# A minibinder at the proline loop of a bacterial pyrophosphatase

A proline flanked by an arginine and a lysine is the landmark of this site on a bacterial pyrophosphatase. Its loop, neighboring loops and several helices form the surface facing a 65-residue, three-helix minibinder. None of these binders has been made or assayed, so structures and binding effects alike are computed.

Target: MTTRYRGVLFDLDGTLVDSLDLILSSYRHTMRKHLGRVPPDEEWMHTMGRPLRVQLESFADSPEQLEAMFQTYIQHNQAHHDRLIRLFPGMREVLSTLHRAGYRLGVVTSKIRDNALRELRTSGLEGMFDGLVSANDVERPKPDAEPVERALRSLDLPAADVLLVGDSLYDLQAGRAAGVHTAAALWGPSDHDRLAAGEPDYWLRDIDELLELLCVEPEEGRG

Starting binder: MFKMKTLKEVEKFEKFLKKNLPEYYEYLKPEFDKVKKALKEGSKDAKKLIDKFKKVIFELFDYSL

Predicted complex (target, then binder):
């Protein structure tokens, strides 16, 4: 039995790309430089999903130190980006399988276009997607429907034929607002309770479950 | 985010953020106040302030996960 879906939309960070090592490296470097010590990683991880400047406010003693921390973080993050980001396990194989099966694939991200393109290139996904919607393309970001609606136009598919896979409440809300069925990516940084608030239509423990959901057989030779 | 040229457009985006992304809004509120004041007064600096504000907004979204 074939699935109803003909297209899949993905968030980038936390869904396709695992940037946790880069984030923690940037955090530790920043804290070591400005505080002379590194608080346990859990203090940073607890605040993930918030804007970087908001996360840093809890650690800075002044607006001047906050700005210095921000610049230290950004410089380290940019310098080590290509070395420390990677795809989540199995992602390239699943995307290739879906592409060969005739699915239309798109990315919907809150990153600016240049940074999104860098992540895709570094991760070896250049040319894999039929559409990319970045912060540059929209007037209202996720959780508004607009990014997903623009992505539907890029794929030339109706909302009913598309599944959105995302790792954040904002992804799930944006998909729902656009009338697109949603799948929560449990391998990302958001906990189950936060994702449940988005009322996803499906839950995925790993990306291979997407192939099962879509009734697509894995490629021969996958480990 | 590209349609912040007039006071009405700025206020519309501010309302959107306040409702849907309150942590982003709380961080950006001082900049919204500066931009709205400049537009209300017809300041020649309004366009420059809006351009700087857009850069802050993009940066804020780029570095959140």
């Amino acid at each position: 039995m074939t699935t109803r879906y003909r297209g899949v939309l993905f968030d980038l960070d936390g869904t396709l790309v695992d940037s946790l090592d880069l984030i923690l490296s940037s955090y530790r470097h920043t804290m070591r430089k400005h505080l002379g010590r590194v608080p346990p990683d859990e203090e940073w991880m607890h605040t993930m999903g918030r804007p970087l400047r908001v996360q840093l406010e809890s650690f800075a003693d002044s607006p001047e130190q906050l700005e210095a921390m921000f610049q230290t973080y950004i410089q380290h993050n940019q310098a080590h980006h290509d070395r420390l980001i990677r795809l989540f396990p199995g992602m390239r194989e699943v995307l290739s399988t879906l592409h060969r099966a005739g699915y239309r694939l798109g990315v919907v991200t809150s990153k600016i276009r240049d940074n999104a393109l860098r992540e895709l290139r570094t991760s070896g996904l250049e040319g894999m997607f039929d559409g990319l919607v970045s912060a540059n393309d929209v007037e209202r970001p996720k959780p508004d429907a607009e990014p997903v609606e623009r992505a539907l136009r890029s794929l030339d598919l109706p909302a009913a034929d598309v599944l959105l896979v995302g790792d954040s409440l904002y992804d799930l809300q944006a998909g729902r607002a656009a009338g697109v069925h949603t799948a929560a990516a449990l391998w990302g940084p958001s906990d189950h309770d936060r994702l449940a608030a988005g009322e996803p239509d499906y839950w995925l423990r790993d990306i291979d479950e997407l192939l099962e959901l879509l009734c697509v057989e894995p490629e021969e030779g996958r480990g | 985010m590209f349609k912040m040229k007039t006071l009405k457009e700025v206020e519309k985006f501010e309302k959107f953020l306040k409702k849907n992304l309150p942590e982003y809004y709380e961080y950006l509120k001082p900049e919204f106040d500066k931009v709205k004041k400049a537009l209300k007064e017809g300041s020649k600096d309004a366009k420059k302030l809006i351009d700087k504000f857009k850069k802050v907004i993009f940066e804020l979204f780029d570095y959140s996960l």

The landmark is the target's Pro141. Each variant is built on, and compared with, the incumbent, the best design up to that point.

## The N-terminus and helix 2

The Met1→Gly variant's predicted affinity is higher than that of the starting design. The binder's terminal methionine rests against the target's Ala135, whereas glycine forms backbone hydrogen bonds with the target's Asn136 and Val138. Shedding a long side chain probably lets the main chain approach this loop. The binder's Asp62 stops packing against the target's Asn115, but Gly1 is carried forward.

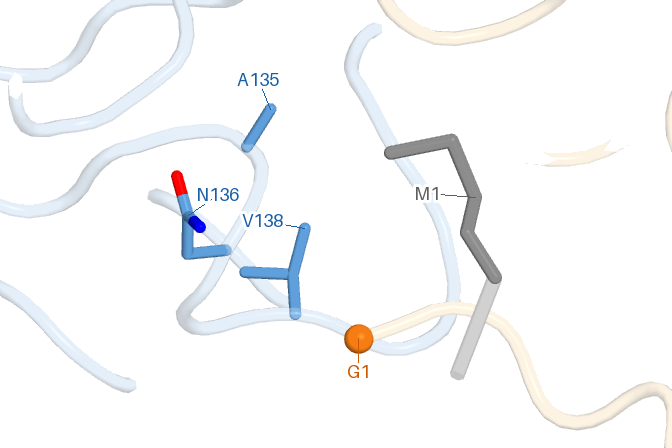
Met1→Gly near the target's Ala135, Asn136 and Val138, with the old binder laid onto the new pose, the old side chain gray, the new one orange and target residues blue. In every panel, a dashed line is a polar contact in that particular model; a bond that most other predictions lack is treated as absent in the text.

With Glu26→Lys, computed affinity is maintained. The glutamate in helix 2 has no lasting partner, while lysine forms a salt bridge with the target's Glu57. The charges suit each other, but the binder's Leu65 loses its backbone hydrogen bond to the target's Gly49, which may offset any gain. The incumbent stays.

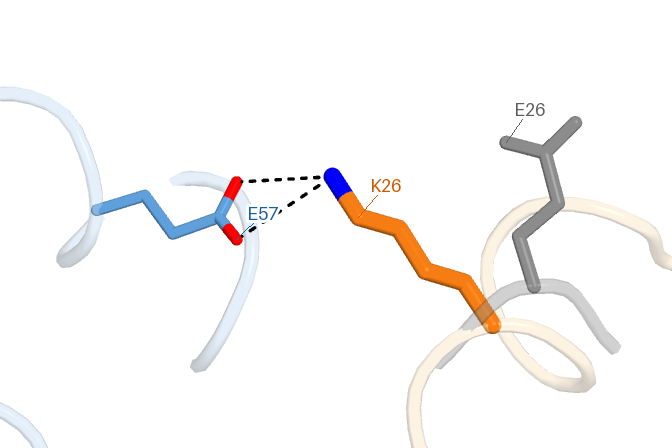
Glu26→Lys and the target's Glu57.

The Gly1→Ala/Glu59→Phe form is predicted to perform worse than the incumbent. Alanine keeps both terminal hydrogen bonds. In helix 3, phenylalanine retains contact with the target's Phe70 and adds Ile74, but gives up glutamate's salt bridge to Arg53. The binder's Tyr63 and Leu65 also lose backbone hydrogen bonds to the target's Leu52 and Gly49, and its Lys3 loses a salt bridge to Glu139. The ring may displace the binder's tail, though neither mutation is isolated.

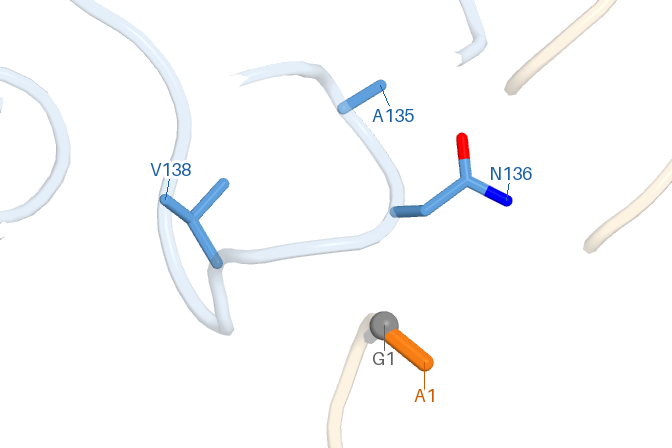
Gly1→Ala beside the target's Ala135, Asn136 and Val138.

For Phe2→Ile/Tyr24→His/Leu60→Glu, modelled affinity is about the same as the incumbent's. Ile2 leaves the target's Pro141 and only grazes Val138 and Glu139. His24 stays against the target's Pro51 and adds a hydrogen bond to Tyr170. Glu60 exchanges leucine's packing against Pro51 and Arg53 for a salt bridge to that arginine, while the binder's Glu59 loses its own. The target's Arg53 has essentially changed partners, and none of the mutations is kept.

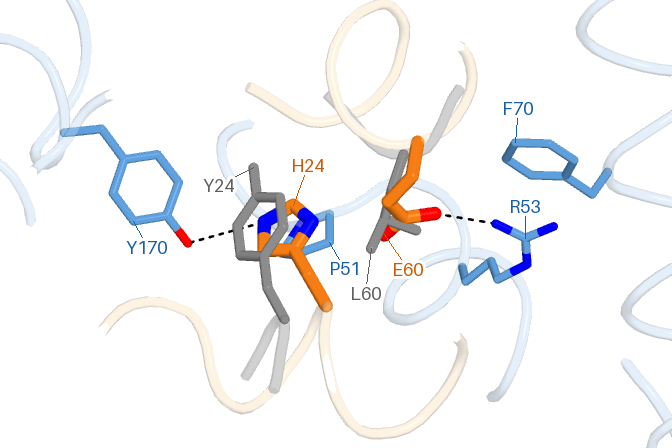
Leu60→Glu and Tyr24→His among the target's Pro51, Arg53, Phe70 and Tyr170.

The Gly1→Ser variant's expected affinity is unchanged. Serine keeps the backbone hydrogen bond to the target's Asn136 and drops the one to Val138. A small residue may be all this terminus needs, and glycine remains.

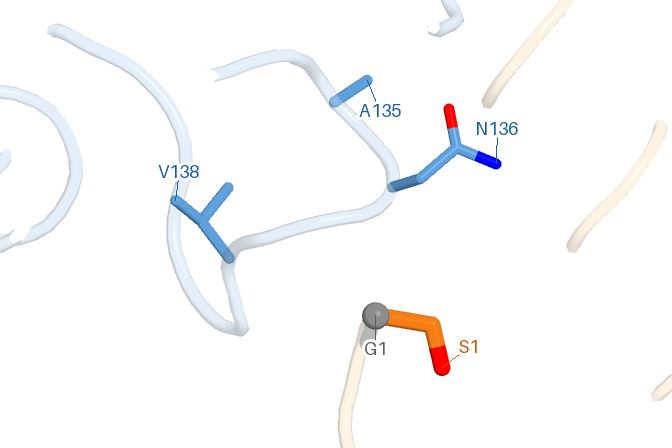
Gly1→Ser beside the target's Ala135, Asn136 and Val138.

## Helix 1 and the proline loop

Against the target, Phe13→Trp/Leu21→Ala/Leu60→Lys is predicted to perform far worse than the incumbent. The variant cannot be placed reliably, so only the old contacts offer clues. The binder's Phe13 brushes the target's Glu139 and Pro141, Leu21 covers Pro143 and Tyr170, and Leu60 lies against Pro51 and Arg53. Tryptophan could crowd the helix, alanine removes hydrophobic surface, and lysine brings a positive charge close to an arginine. Any of these might contribute.

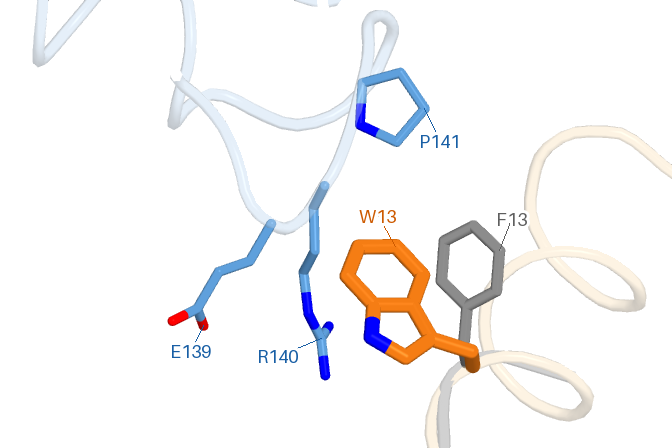
Phe13→Trp near the target's Glu139, Arg140 and Pro141, with the variant laid onto the earlier design's pose.

With Phe16→Tyr, predicted affinity is about level with the incumbent's. Either ring in helix 1 sits against the target's Arg140, Pro141 and Asp144, and the hydroxyl-bearing tyrosine adds hydrogen bonds to the backbone of the latter two. These may merely replace bonds to water, so that the shared ring does the work. Phe16 stays.

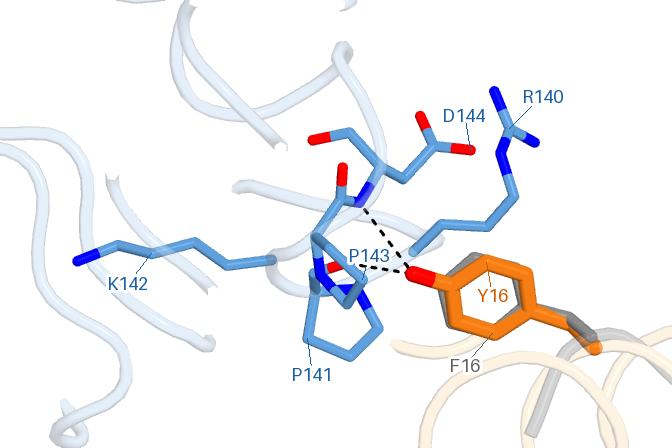
Phe16→Tyr against the target's loop from Arg140 to Asp144.

The Leu21→Tyr variant's computed affinity is also maintained. From the loop after helix 1, tyrosine preserves leucine's contacts with the target's Pro143 and Tyr170, and reaches Lys142, hydrogen bonding to its backbone. The binder's Asn20 gains a hydrogen bond to Tyr170, while its Lys3 loses the salt bridge to Glu139. There is evidently room for a ring, but no net benefit, and leucine is retained.

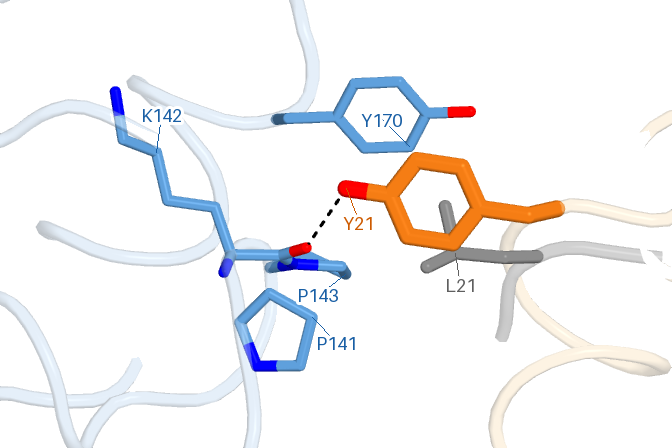
Leu21→Tyr with the target's Pro141, Lys142, Pro143 and Tyr170.

## Helix 3 and its neighbors

The Val10→Ala/Leu60→Glu/Asp62→Glu form is modelled as on a par with the incumbent. Binder position 10 has no stable target contact either way. Glu60 again takes the target's Arg53 from Glu59, and hydrogen bonds to the backbone of Leu52 and Arg53, while the binder's Tyr63 loses its bond to Leu52. Glu62 keeps the hydrogen bond to the target's Asn115 and forms a salt bridge with Lys111, but abandons aspartate's contacts with Ile112. The exchanges appear to cancel, and the incumbent stands.

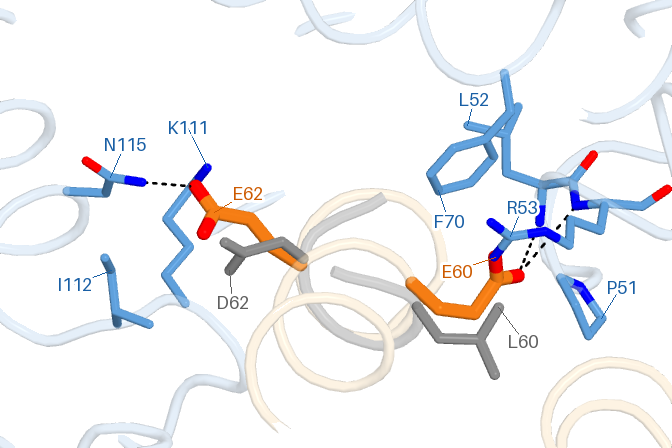
Asp62→Glu and Leu60→Glu, with target residues including Leu52, Arg53, Lys111, Ile112 and Asn115.

The Phe61→Tyr variant's predicted affinity is far lower than the incumbent's. Both rings, in helix 3, contact the target's Ser110 and Pro141, and the only contact lost is between the binder's Phe2 and that proline. This hardly explains so large a drop. My inference is that the hydroxyl enters a tight space without a hydrogen-bonding partner.

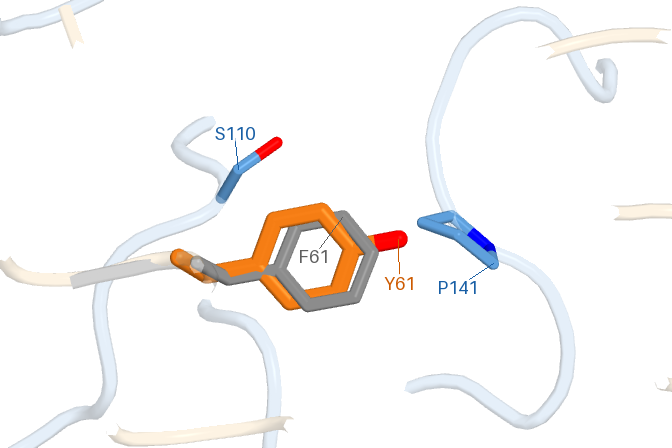
Phe61→Tyr with the target's Ser110 and Pro141.

With Phe13→Tyr/Glu23→Gln/Ser64→Leu, expected affinity falls sharply, and no dependable binding arrangement emerges. All three original residues touch the target lightly: Phe13 at Glu139 and Pro141, Glu23 at Arg50, Pro51 and Val54, and Ser64 at Arg50, Pro51 and Leu52. Losing a negative charge near the arginine could matter, as could extra bulk at binder position 13 or 64, but the causes cannot be separated.

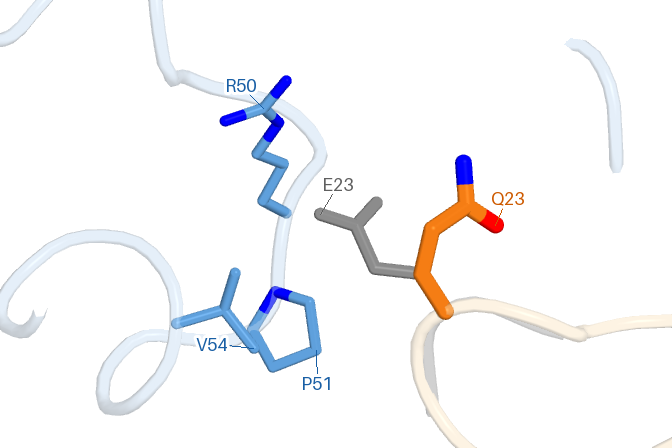
Glu23→Gln near the target's Arg50, Pro51 and Val54, with the variant laid onto the earlier design's pose.

The Glu26→Lys/Phe58→Tyr/Asp62→Gln form is predicted to perform better than the incumbent. Lys26 again pairs with the target's Glu57, and Tyr58 keeps phenylalanine's contacts with Ile112 and Ala135. Gln62 lies along the target's Lys111 and Ile112 and retains the hydrogen bond to Asn115; a longer, neutral side chain may be easier to bury there than aspartate. The gain comes although the binder's Glu59, Leu60 and Phe61 lose their respective salt bridge to Arg53 and packing against Pro51 and Ser110. Lys26 alone made no difference, which suggests a role for the helix 3 changes without singling out either. All three are carried forward.

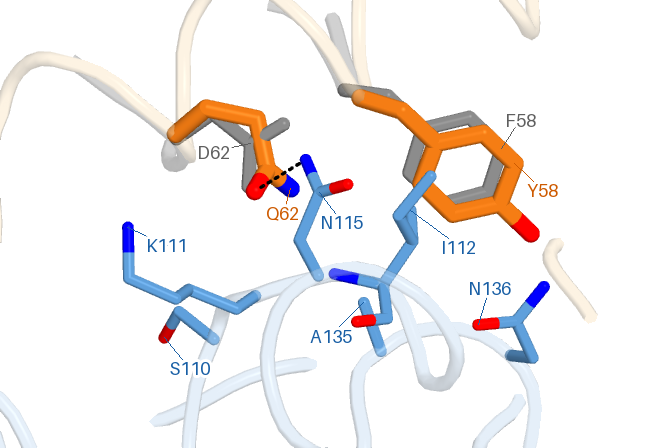
Asp62→Gln and Phe58→Tyr, with target residues including Lys111, Ile112, Asn115 and Ala135.

For Phe2→Ile/Phe61→Leu, computed affinity is higher than that of the new incumbent. Ile2 again withdraws from the target's Pro141 to skim Val138 and Glu139. Leu61 holds the contact with that proline, and the binder's Tyr58 now also reaches the target's Asn136. Replacing two rings with smaller aliphatic groups may relieve crowding, consistent with the result for Tyr61. The credit cannot be divided, and both mutations join the incumbent.

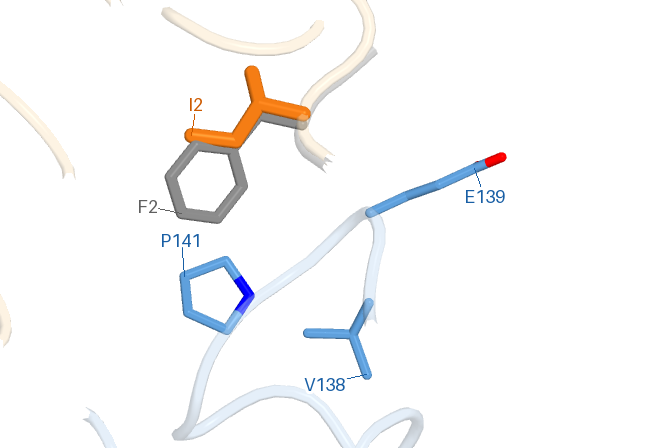
Phe2→Ile near the target's Val138, Glu139 and Pro141.

## The face of helix 2

The Lys19→Glu/Tyr24→Glu variant's modelled affinity is maintained. Binder position 19, in helix 1, stays without a regular partner. Glu24 keeps contact with the target's Pro51 and replaces tyrosine's packing against Tyr170 with a hydrogen bond. The binder's tail rearranges its contacts: Tyr63 gains a hydrogen bond to the target's Asn77, Leu65 trades Ile23 for Ser110 and Tyr170, and Gln62 releases Ile112. With no net gain, neither mutation is kept.

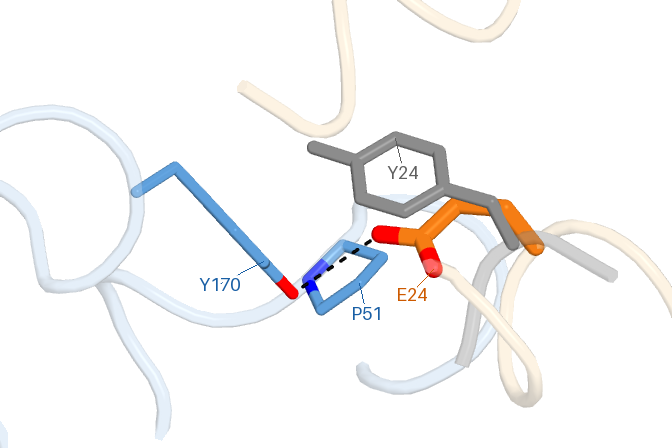
Tyr24→Glu with the target's Pro51 and Tyr170.

Against the target, Tyr27→Phe/Tyr58→Lys is expected to perform worse than the incumbent. Phe27 still meets the target's Arg53 and Leu66 and adds packing against Val54 and Glu57, but cannot make tyrosine's hydrogen bond to that glutamate. Lys58 keeps only the target's Ile112, losing Ala135 and Asn136, and the binder's Lys3 loses its salt bridge to Glu139. The missing hydroxyl, the missing ring or both could be responsible.

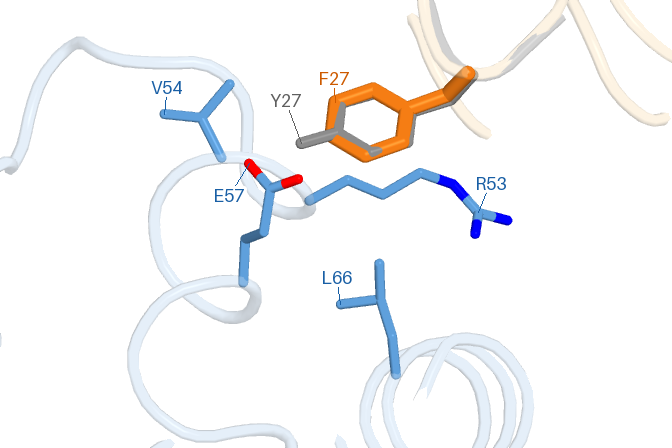
Tyr27→Phe among the target's Arg53, Val54, Glu57 and Leu66.

## The interface as a whole

The best design overall is Met1→Gly/Phe2→Ile/Glu26→Lys/Phe58→Tyr/Phe61→Leu/Asp62→Gln. It is predicted to bind far better than the starting design, with a confidently modelled interface.

Final binder: GIKMKTLKEVEKFEKFLKKNLPEYYKYLKPEFDKVKKALKEGSKDAKKLIDKFKKVIYELLQYSL

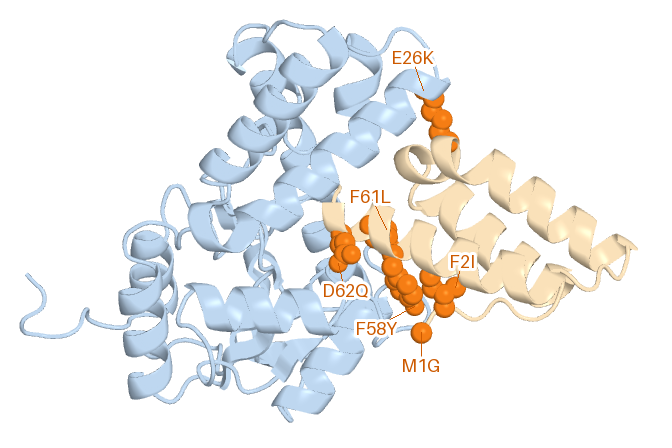
The final complex, with the target pale blue, the binder pale orange and side chains that differ from the start shown as orange spheres.

The predictions favor covering the target's Pro141 and Pro143 with hydrophobic side chains: a ring at binder position 16, leucine or tyrosine at 21, and leucine at 61 together with isoleucine at 2. They also favor a small first residue, although its backbone bonds are not among the final model's steady contacts.

In helix 3, the preferred combination has an aromatic residue at 58 against the target's Ile112 and Ala135, and glutamine at 62 bonded to Asn115. The binder's Tyr63 and Leu65, never varied, anchor the tail. In helix 2, Lys26 and Tyr27 engage the target's Glu57, and Glu23 pairs with Arg194. Positions 24 and 60 accept polar replacements in the combinations tried.

The clearest thing to avoid is tyrosine at binder position 61. Larger rings at 13, phenylalanine at 59, lysine at 58 or 60, and removal of the Tyr27 hydroxyl are suspect, though each was tried only alongside other mutations. An added hydrogen bond or salt bridge is seldom enough by itself to raise predicted affinity for this target.